The target is the competence protein ComK from Staphylococcus, possibly just one domain of it: MTPIAKLLYFKSVIGPENLTISQFTTHQFTYPSTINNTLHYFLETHQKSYTLQIKQARQILKIRKFVPIYVKKDIILFPLKTQRAPIQYYINAHMITGLKSQGPQTIIFFENGFHITN

The starting binder is a nanobody (VHH): EVQLQASGGGLVQAGGSLRLSCAASGSIFSMFTMAWYRQSPGKERELVAKSIFGFTYYADSVKGRFTISNDAAKNTVDLQMNSLKPEDTAVYYCNAMSLSERGGGIYLYEVWGQGTQVTVSS

Computed backbone of the complex, before any changes:
Amino acid sequence: MTPIAKLLYFKSVIGPENLTISQFTTHQFTYPSTINNTLHYFLETHQKSYTLQIKQARQILKIRKFVPIYVKKDIILFPLKTQRAPIQYYINAHMITGLKSQGPQTIIFFENGFHITN
Amino acid sequence: EVQLQASGGGLVQAGGSLRLSCAASGSIFSMFTMAWYRQSPGKERELVAKSIFGFTYYADSVKGRFTISNDAAKNTVDLQMNSLKPEDTAVYYCNAMSLSERGGGIYLYEVWGQGTQVTVSS
């Protein structure tokens, strides 16, 4: 039985060149672009628009902050960042299995034993 | 600062129905993920149903029998449980997740309600 690739998160890699890691349950891919540009491209490959998804989410949820980005039923992306830094992650809420506090940080657990610390 | 309180548990015969309710002290519409979990004696807590951005997901063991929904008028998230089986006997907990802004950052947090007992007799 072949494992099915499921998106866990996008992660921004800060450095001399902006890179974005897309982490799947089965593999990892690196985009040579910022996390925002990568997200826009990803949405386009799913026939979605960043501007429209943000507008729709704000209307549906009646919120202005912390807007999730709907891609499809099993991919709903939540932005995370520390203090005044740019967005560091877009995490797939569908794949989150739990949270754990570790001092000032939170460990976010995903399906298949993956985790991140934010 | 949402606080959650689960209610609606009780004793019911197999084949019966119950509706659990999870009341919030703040607006549940600010919470992006709402879920019900359950824990049977000697077992780990397991996901029963969740709602993310309005889309619903169910454990295979409850598909077709349970329905998660929210009620804006009552500020609750509900779990309608039909065709109950003795295997559904457990303490049921509601959970919510949201993002919070703290010092200019955006962080994920969750809230758990106290459990409510469901007992299904044969």

The site combines a hydrophobic surface, including ComK's L61, F66, P68, Y70, I76, F78, L80, A93, I96 and L99, with polar residues such as K65, K73, K81 and H94. The nanobody's CDR2 lies against the region around I76 and H94, CDR1 reaches L61 and F78, and CDR3 spreads from K65 across to K81 and L99. Both chains are numbered sequentially, without an antibody numbering scheme.

All structures and outcomes here are computed, and none has been tested at the bench. Each step makes substitutions in the nanobody and is compared with the baseline, the best design up to that point.

The first step, G105S+I106T in CDR3, is expected to give a weaker binder. The nanobody's I106 rests on ComK's F66, L80 and K81. Threonine keeps the backbone pairing with K81 and adds hydrogen bonds to K81 and N118, but leaves L80. Serine 105 gains contact with the target's T82 and bonds to the backbone of Q83. The new polar contacts apparently fail to repay a cost, perhaps lost packing or the lost flexibility of glycine.

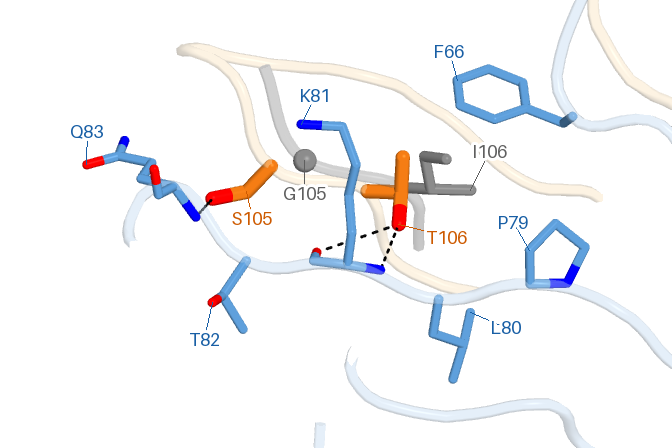
G105S+I106T near ComK's F66, L80, K81, T82 and Q83, with old side chains gray, new ones orange and target residues blue. Only one of the repeated predictions is pictured each time, with dashes for its possible hydrogen bonds; the text goes by what most predictions agree on, which may be fewer bonds.

With F55V+L99V, the nanobody is expected to be a stronger binder. In CDR2, F55 touches only ComK's Y70, whereas the compact valine also reaches K73 and I76. In CDR3, valine 99 keeps the target's F78 but gives up F66 and P79. The nanobody's F32 meanwhile trades L61 and I63 for A93 and I96, suggesting that the smaller side chains let the loops settle differently. The pair becomes the baseline.

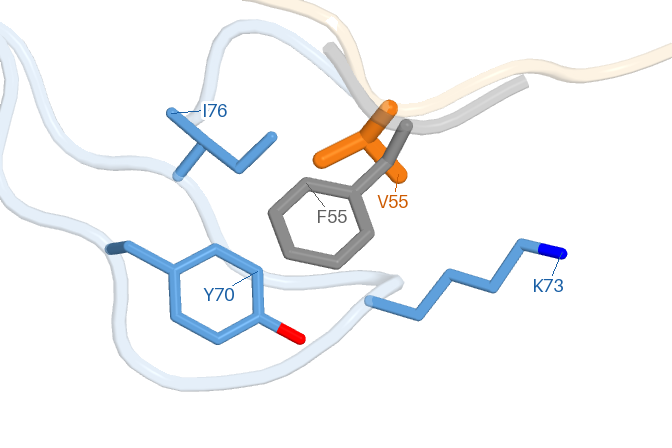
F55V beside ComK's Y70, K73 and I76.

S98T+V99T is expected to weaken binding. CDR3 position 98 has no lasting contact with either side chain. Threonine 99 meets ComK's F78 as valine does, but replaces a methyl group with a hydroxyl, plausibly a poorer match for an aromatic ring. The nanobody's F32 also loses the target's I96.

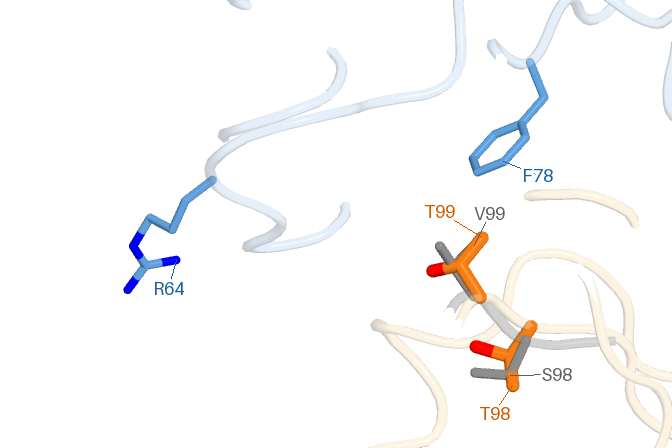
S98T+V99T with ComK's R64 and F78.

A far weaker binder is expected from I52F+Y57F, both in CDR2. In the baseline, I52 nestles among ComK's I76, A93 and H94, while Y57 hydrogen-bonds to H94 and the backbone of K73. The variant cannot be placed reliably on the target. A ring at 52 may be too bulky, and phenylalanine at 57 lacks the bonding hydroxyl, so either could be responsible.

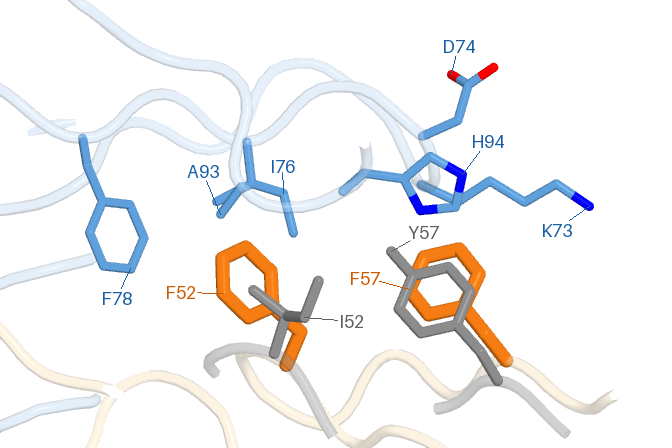
I52F+Y57F among ComK's K73, I76, A93 and H94.

F29Y+E101V is expected to be a weaker binder. F29 in CDR1 leans on ComK's L61, whereas tyrosine only grazes I63. E101 in CDR3 lies against the target's F66, and valine finds no stable partner there. Both positions lose their packing, and valine also removes a negative charge near ComK's K65.

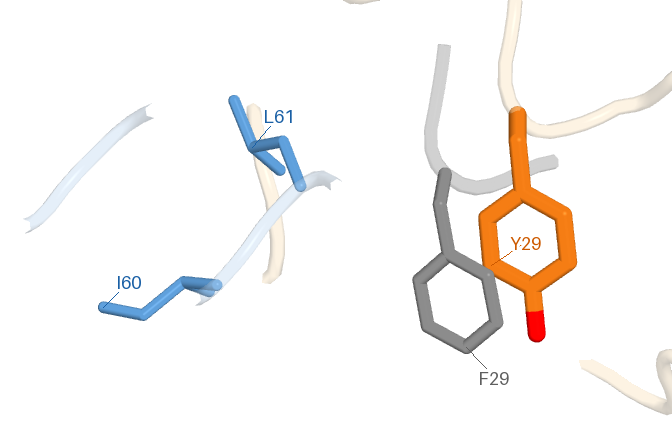
F29Y next to ComK's I60 and L61.

The CDR3 pair M97L+L108M also lowers the expected affinity. Leucine 97 keeps ComK's I96 and L99 but loses G98. Methionine 108 exchanges the target's L80 for I96 and I108, and its backbone bonds to the target's T106. Elsewhere, the nanobody's F32 comes away from A93 and I96, and its V99 from F78. The swap preserves hydrophobicity, so the likely problem is shape.

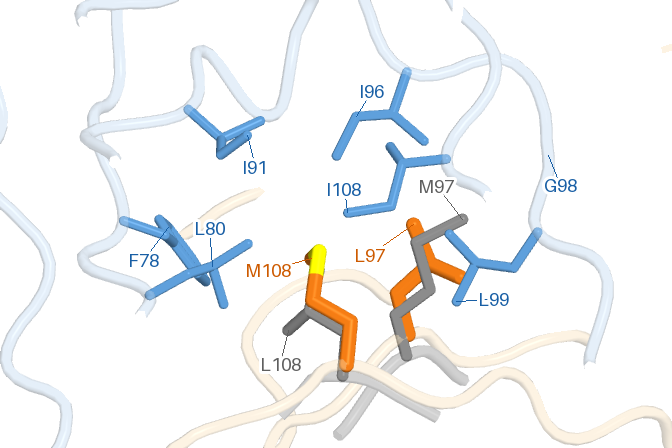
M97L+L108M against ComK's L80, I96, G98, L99 and I108.

After I52Q+E101M, the design is expected to be a much weaker binder. No dependable complex emerges, so the new contacts are unknown. Glutamine would bring a polar amide into the largely nonpolar niche by ComK's I76 and A93, and methionine would replace the acidic side chain beside F66.

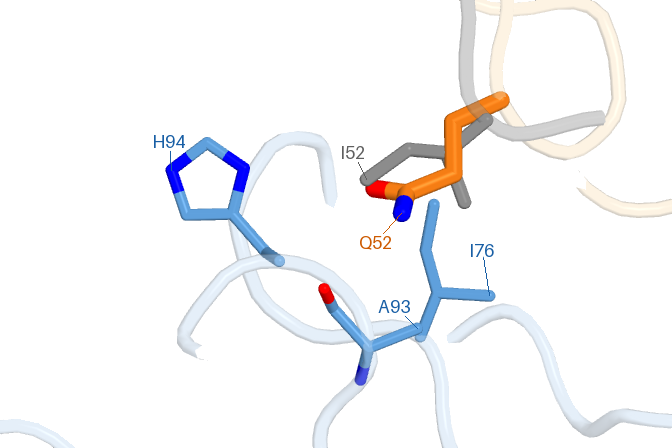
I52Q at ComK's I76, A93 and H94.

K50H+G103F is expected to weaken binding sharply and leaves the binding mode uncertain. The baseline contacts do not explain this: K50 in CDR2 only brushes ComK's H94 and I96, and G103 in CDR3 scarcely meets Q83. These residues may matter for loop shape, particularly glycine, which allows backbone angles that other residues resist.

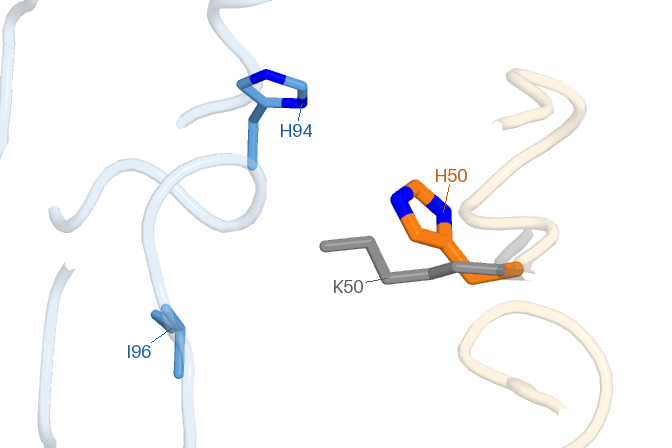
K50H near ComK's H94 and I96, with the variant laid onto the earlier design's pose.

F29H+I52L is likewise expected to be a far weaker binder, with no trustworthy placement on ComK. Histidine offers a more polar ring to the target's L61. Leucine matches isoleucine in size but branches one carbon farther out, which may fit poorly among I76, A93 and H94. Three replacements of the nanobody's I52 have now accompanied large predicted losses, though each came with a second substitution.

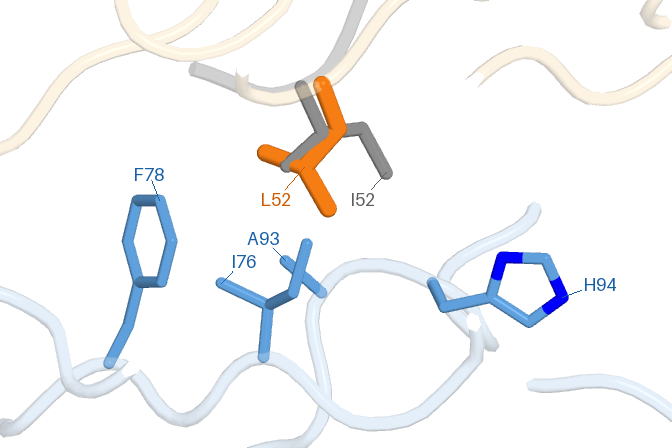
I52L surrounded by ComK's I76, F78, A93 and H94.

For F53H+G103S, the expectation is again a much weaker binder. F53 in CDR2 covers ComK's L61 and P68, a nonpolar patch that offers little to histidine's ring nitrogens. Serine removes the same CDR3 glycine as before. The modelled complex is too uncertain to show which change does the damage.

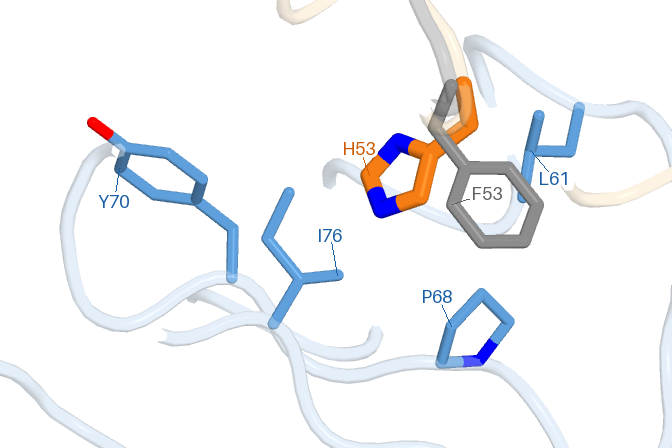
F53H facing ComK's L61, P68, Y70 and I76.

Y57N+I106S gives a design expected to bind more weakly. Asparagine 57 still touches ComK's H94 but loses the tyrosine's hydrogen bonds and its contact with K73. Serine 106 keeps F66 and bonds to the backbones of P79 and K81, while surrendering isoleucine's packing on the stretch from F78 to K81. Both side chains shrink, and the new bonds seem not to cover the combined loss.

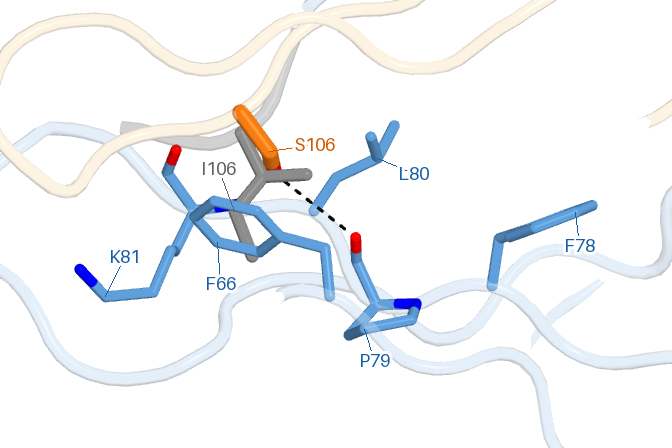
I106S beside ComK's F66, F78, P79, L80 and K81.

V55D+L108A is expected to be a far weaker binder. Aspartate 55 abandons ComK's Y70 and I76 and makes only glancing contact with K73, despite their opposite charges. The nanobody's Y57 also loses its bond to K73. Alanine 108 touches the target's L99 and I108 and gains backbone hydrogen bonds, but no longer reaches L80. Stripping hydrophobic surface from both loops is a likely cause.

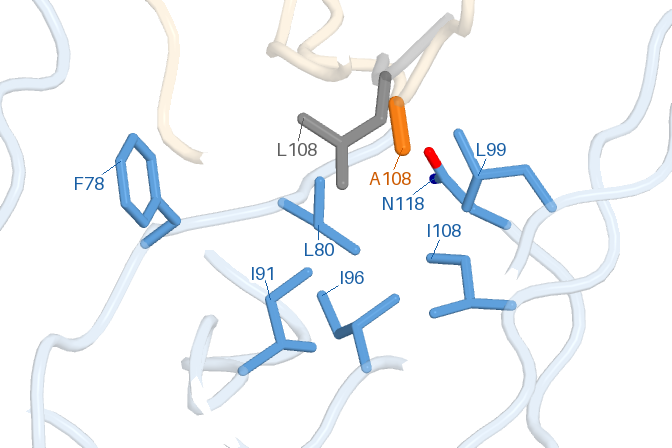
L108A amid ComK's F78, L80, L99, I108 and N118.

E101D+I106T is expected to produce a stronger binder. The shorter aspartate stays on ComK's F66 and forms a salt bridge with K65, which glutamate makes in the starting design but not in the baseline. Threonine 106 holds F66 and L80, retains the backbone pairing with K81 and adds another bond to that backbone, though it loses F78 and P79. Since I106T also appeared in the first step's predicted loss, its effect seems to depend on its companions. Both substitutions are carried forward.

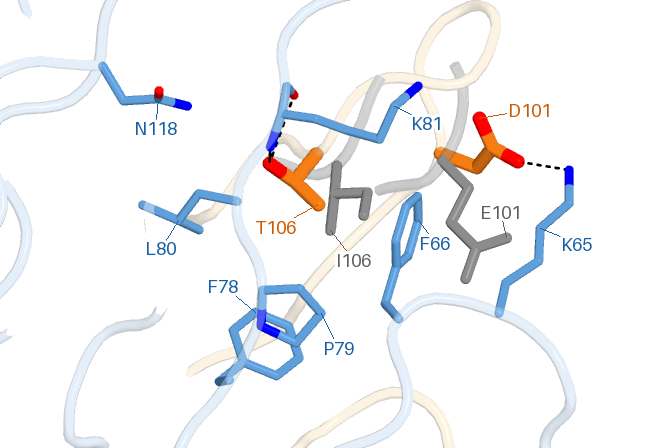
E101D+I106T with ComK's K65, F66, L80 and K81.

With I52V+Y109A, a stronger binder is expected. Valine 52 keeps all of isoleucine's partners, ComK's I76, A93 and H94, and the nanobody's F32 recovers contacts with F78, A93 and I96 that the previous step had cost. Unlike phenylalanine, glutamine or leucine, valine preserves branching at the β-carbon, which may be what this niche accepts. CDR3 position 109 hardly touches the target's L99 before or after, so the contacts leave its role unclear. This is the new baseline.

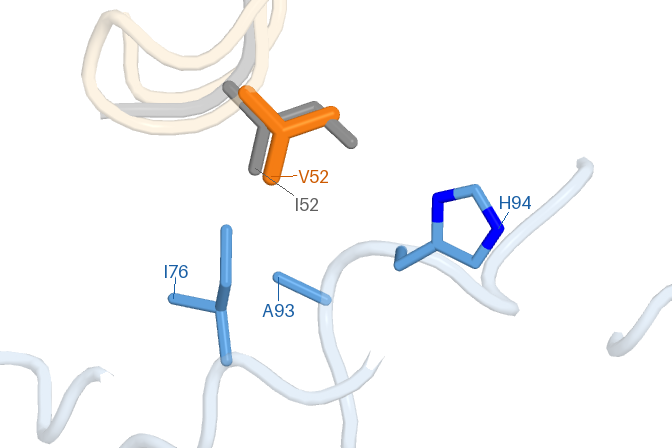
I52V among ComK's I76, A93 and H94.

T33R+V99L is also expected to strengthen binding. T33 in CDR1 has no persistent partner, whereas arginine, a long hydrogen-bond donor, reaches the backbone of ComK's I96. Restoring the nanobody's L99 turns a marginal contact with the target's F78 into firm packing. The earlier gain with F55V+L99V may therefore owe more to position 55, although the surroundings have since changed. Both substitutions join the baseline.

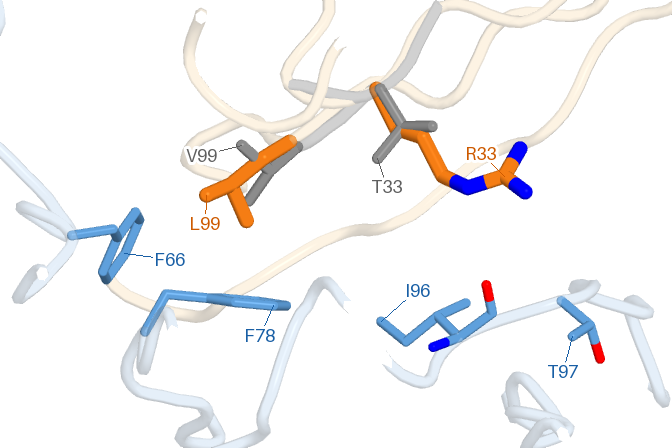
T33R+V99L near ComK's F66, F78, I96 and T97.

G104Y+G105Y in CDR3 is expected to yield a weaker binder. Tyrosine 105 gains packing on ComK's T82 and Q83, but position 104 loses its backbone bond to K81, which passes to the nanobody's G103. R33 also loses its bond to the target's I96. Bulky rings probably reshape a turn that is better served by glycine.

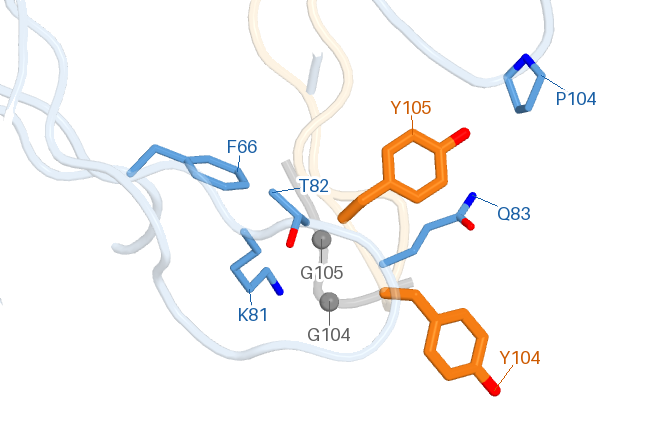
G104Y+G105Y alongside ComK's F66, K81, T82 and Q83.

T106A+E110G is expected to be about as strong a binder as the baseline, which stays in place. Alanine 106 loses the hydroxyl bond to ComK's K81 but keeps the backbone pairing and L80, and picks up F66 and a backbone bond to N118. Glycine 110, also in CDR3, gives up glutamate's packing and hydrogen bond with the target's L99. Either these side chains contribute little, or gains and losses cancel.

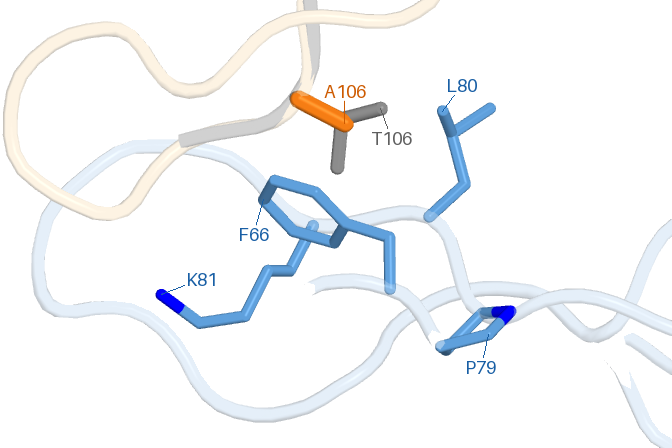
T106A next to ComK's F66, P79, L80 and K81.

The best design overall is the baseline reached with T33R+V99L: EVQLQASGGGLVQAGGSLRLSCAASGSIFSMFRMAWYRQSPGKERELVAKSVFGVTYYADSVKGRFTISNDAAKNTVDLQMNSLKPEDTAVYYCNAMSLSDRGGGTYLAEVWGQGTQVTVSS

It differs from the start by T33R+I52V+F55V+E101D+I106T+Y109A, with position 99 back at leucine. Its interface is modelled with confidence, and it is expected to be a far stronger binder than the starting nanobody.

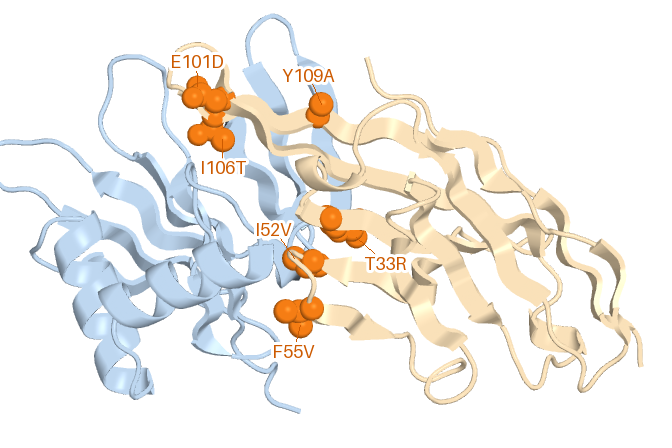
The whole final complex, with ComK pale blue, the nanobody pale orange and side chains that differ from the start as orange spheres.

Because the substitutions came in pairs, preferences at single positions remain inferences. The predictions favor a closely fitted hydrophobic center: nanobody F32 and F53 over ComK's F78 and A93, small β-branched side chains at 52 and 55 against I76, and M97, L99 and L108 along the surface formed by the target's F78, L80, I96 and L99. Around it, they favor polar groups with definite partners: the nanobody's R33, K50 and Y57 bonding to the target backbone at I96, H94 and K73 respectively, and a short acid at 101 facing K65. At nanobody position 106, backbone pairing with ComK's K81 persists through every side chain tried, and threonine or alanine can serve.

The predictions argue against ring-bearing, polar or differently branched residues at nanobody position 52, added polarity at 29, 53, 55 or 99, and loss of the tyrosine at 57 or the acid at 101. They also disfavor reshaping the side chains at 97 and 108 and replacing the glycines from 103 to 105. Extra hydrogen bonds are not enough to improve the predicted binding when the packing or loop shape around them suffers.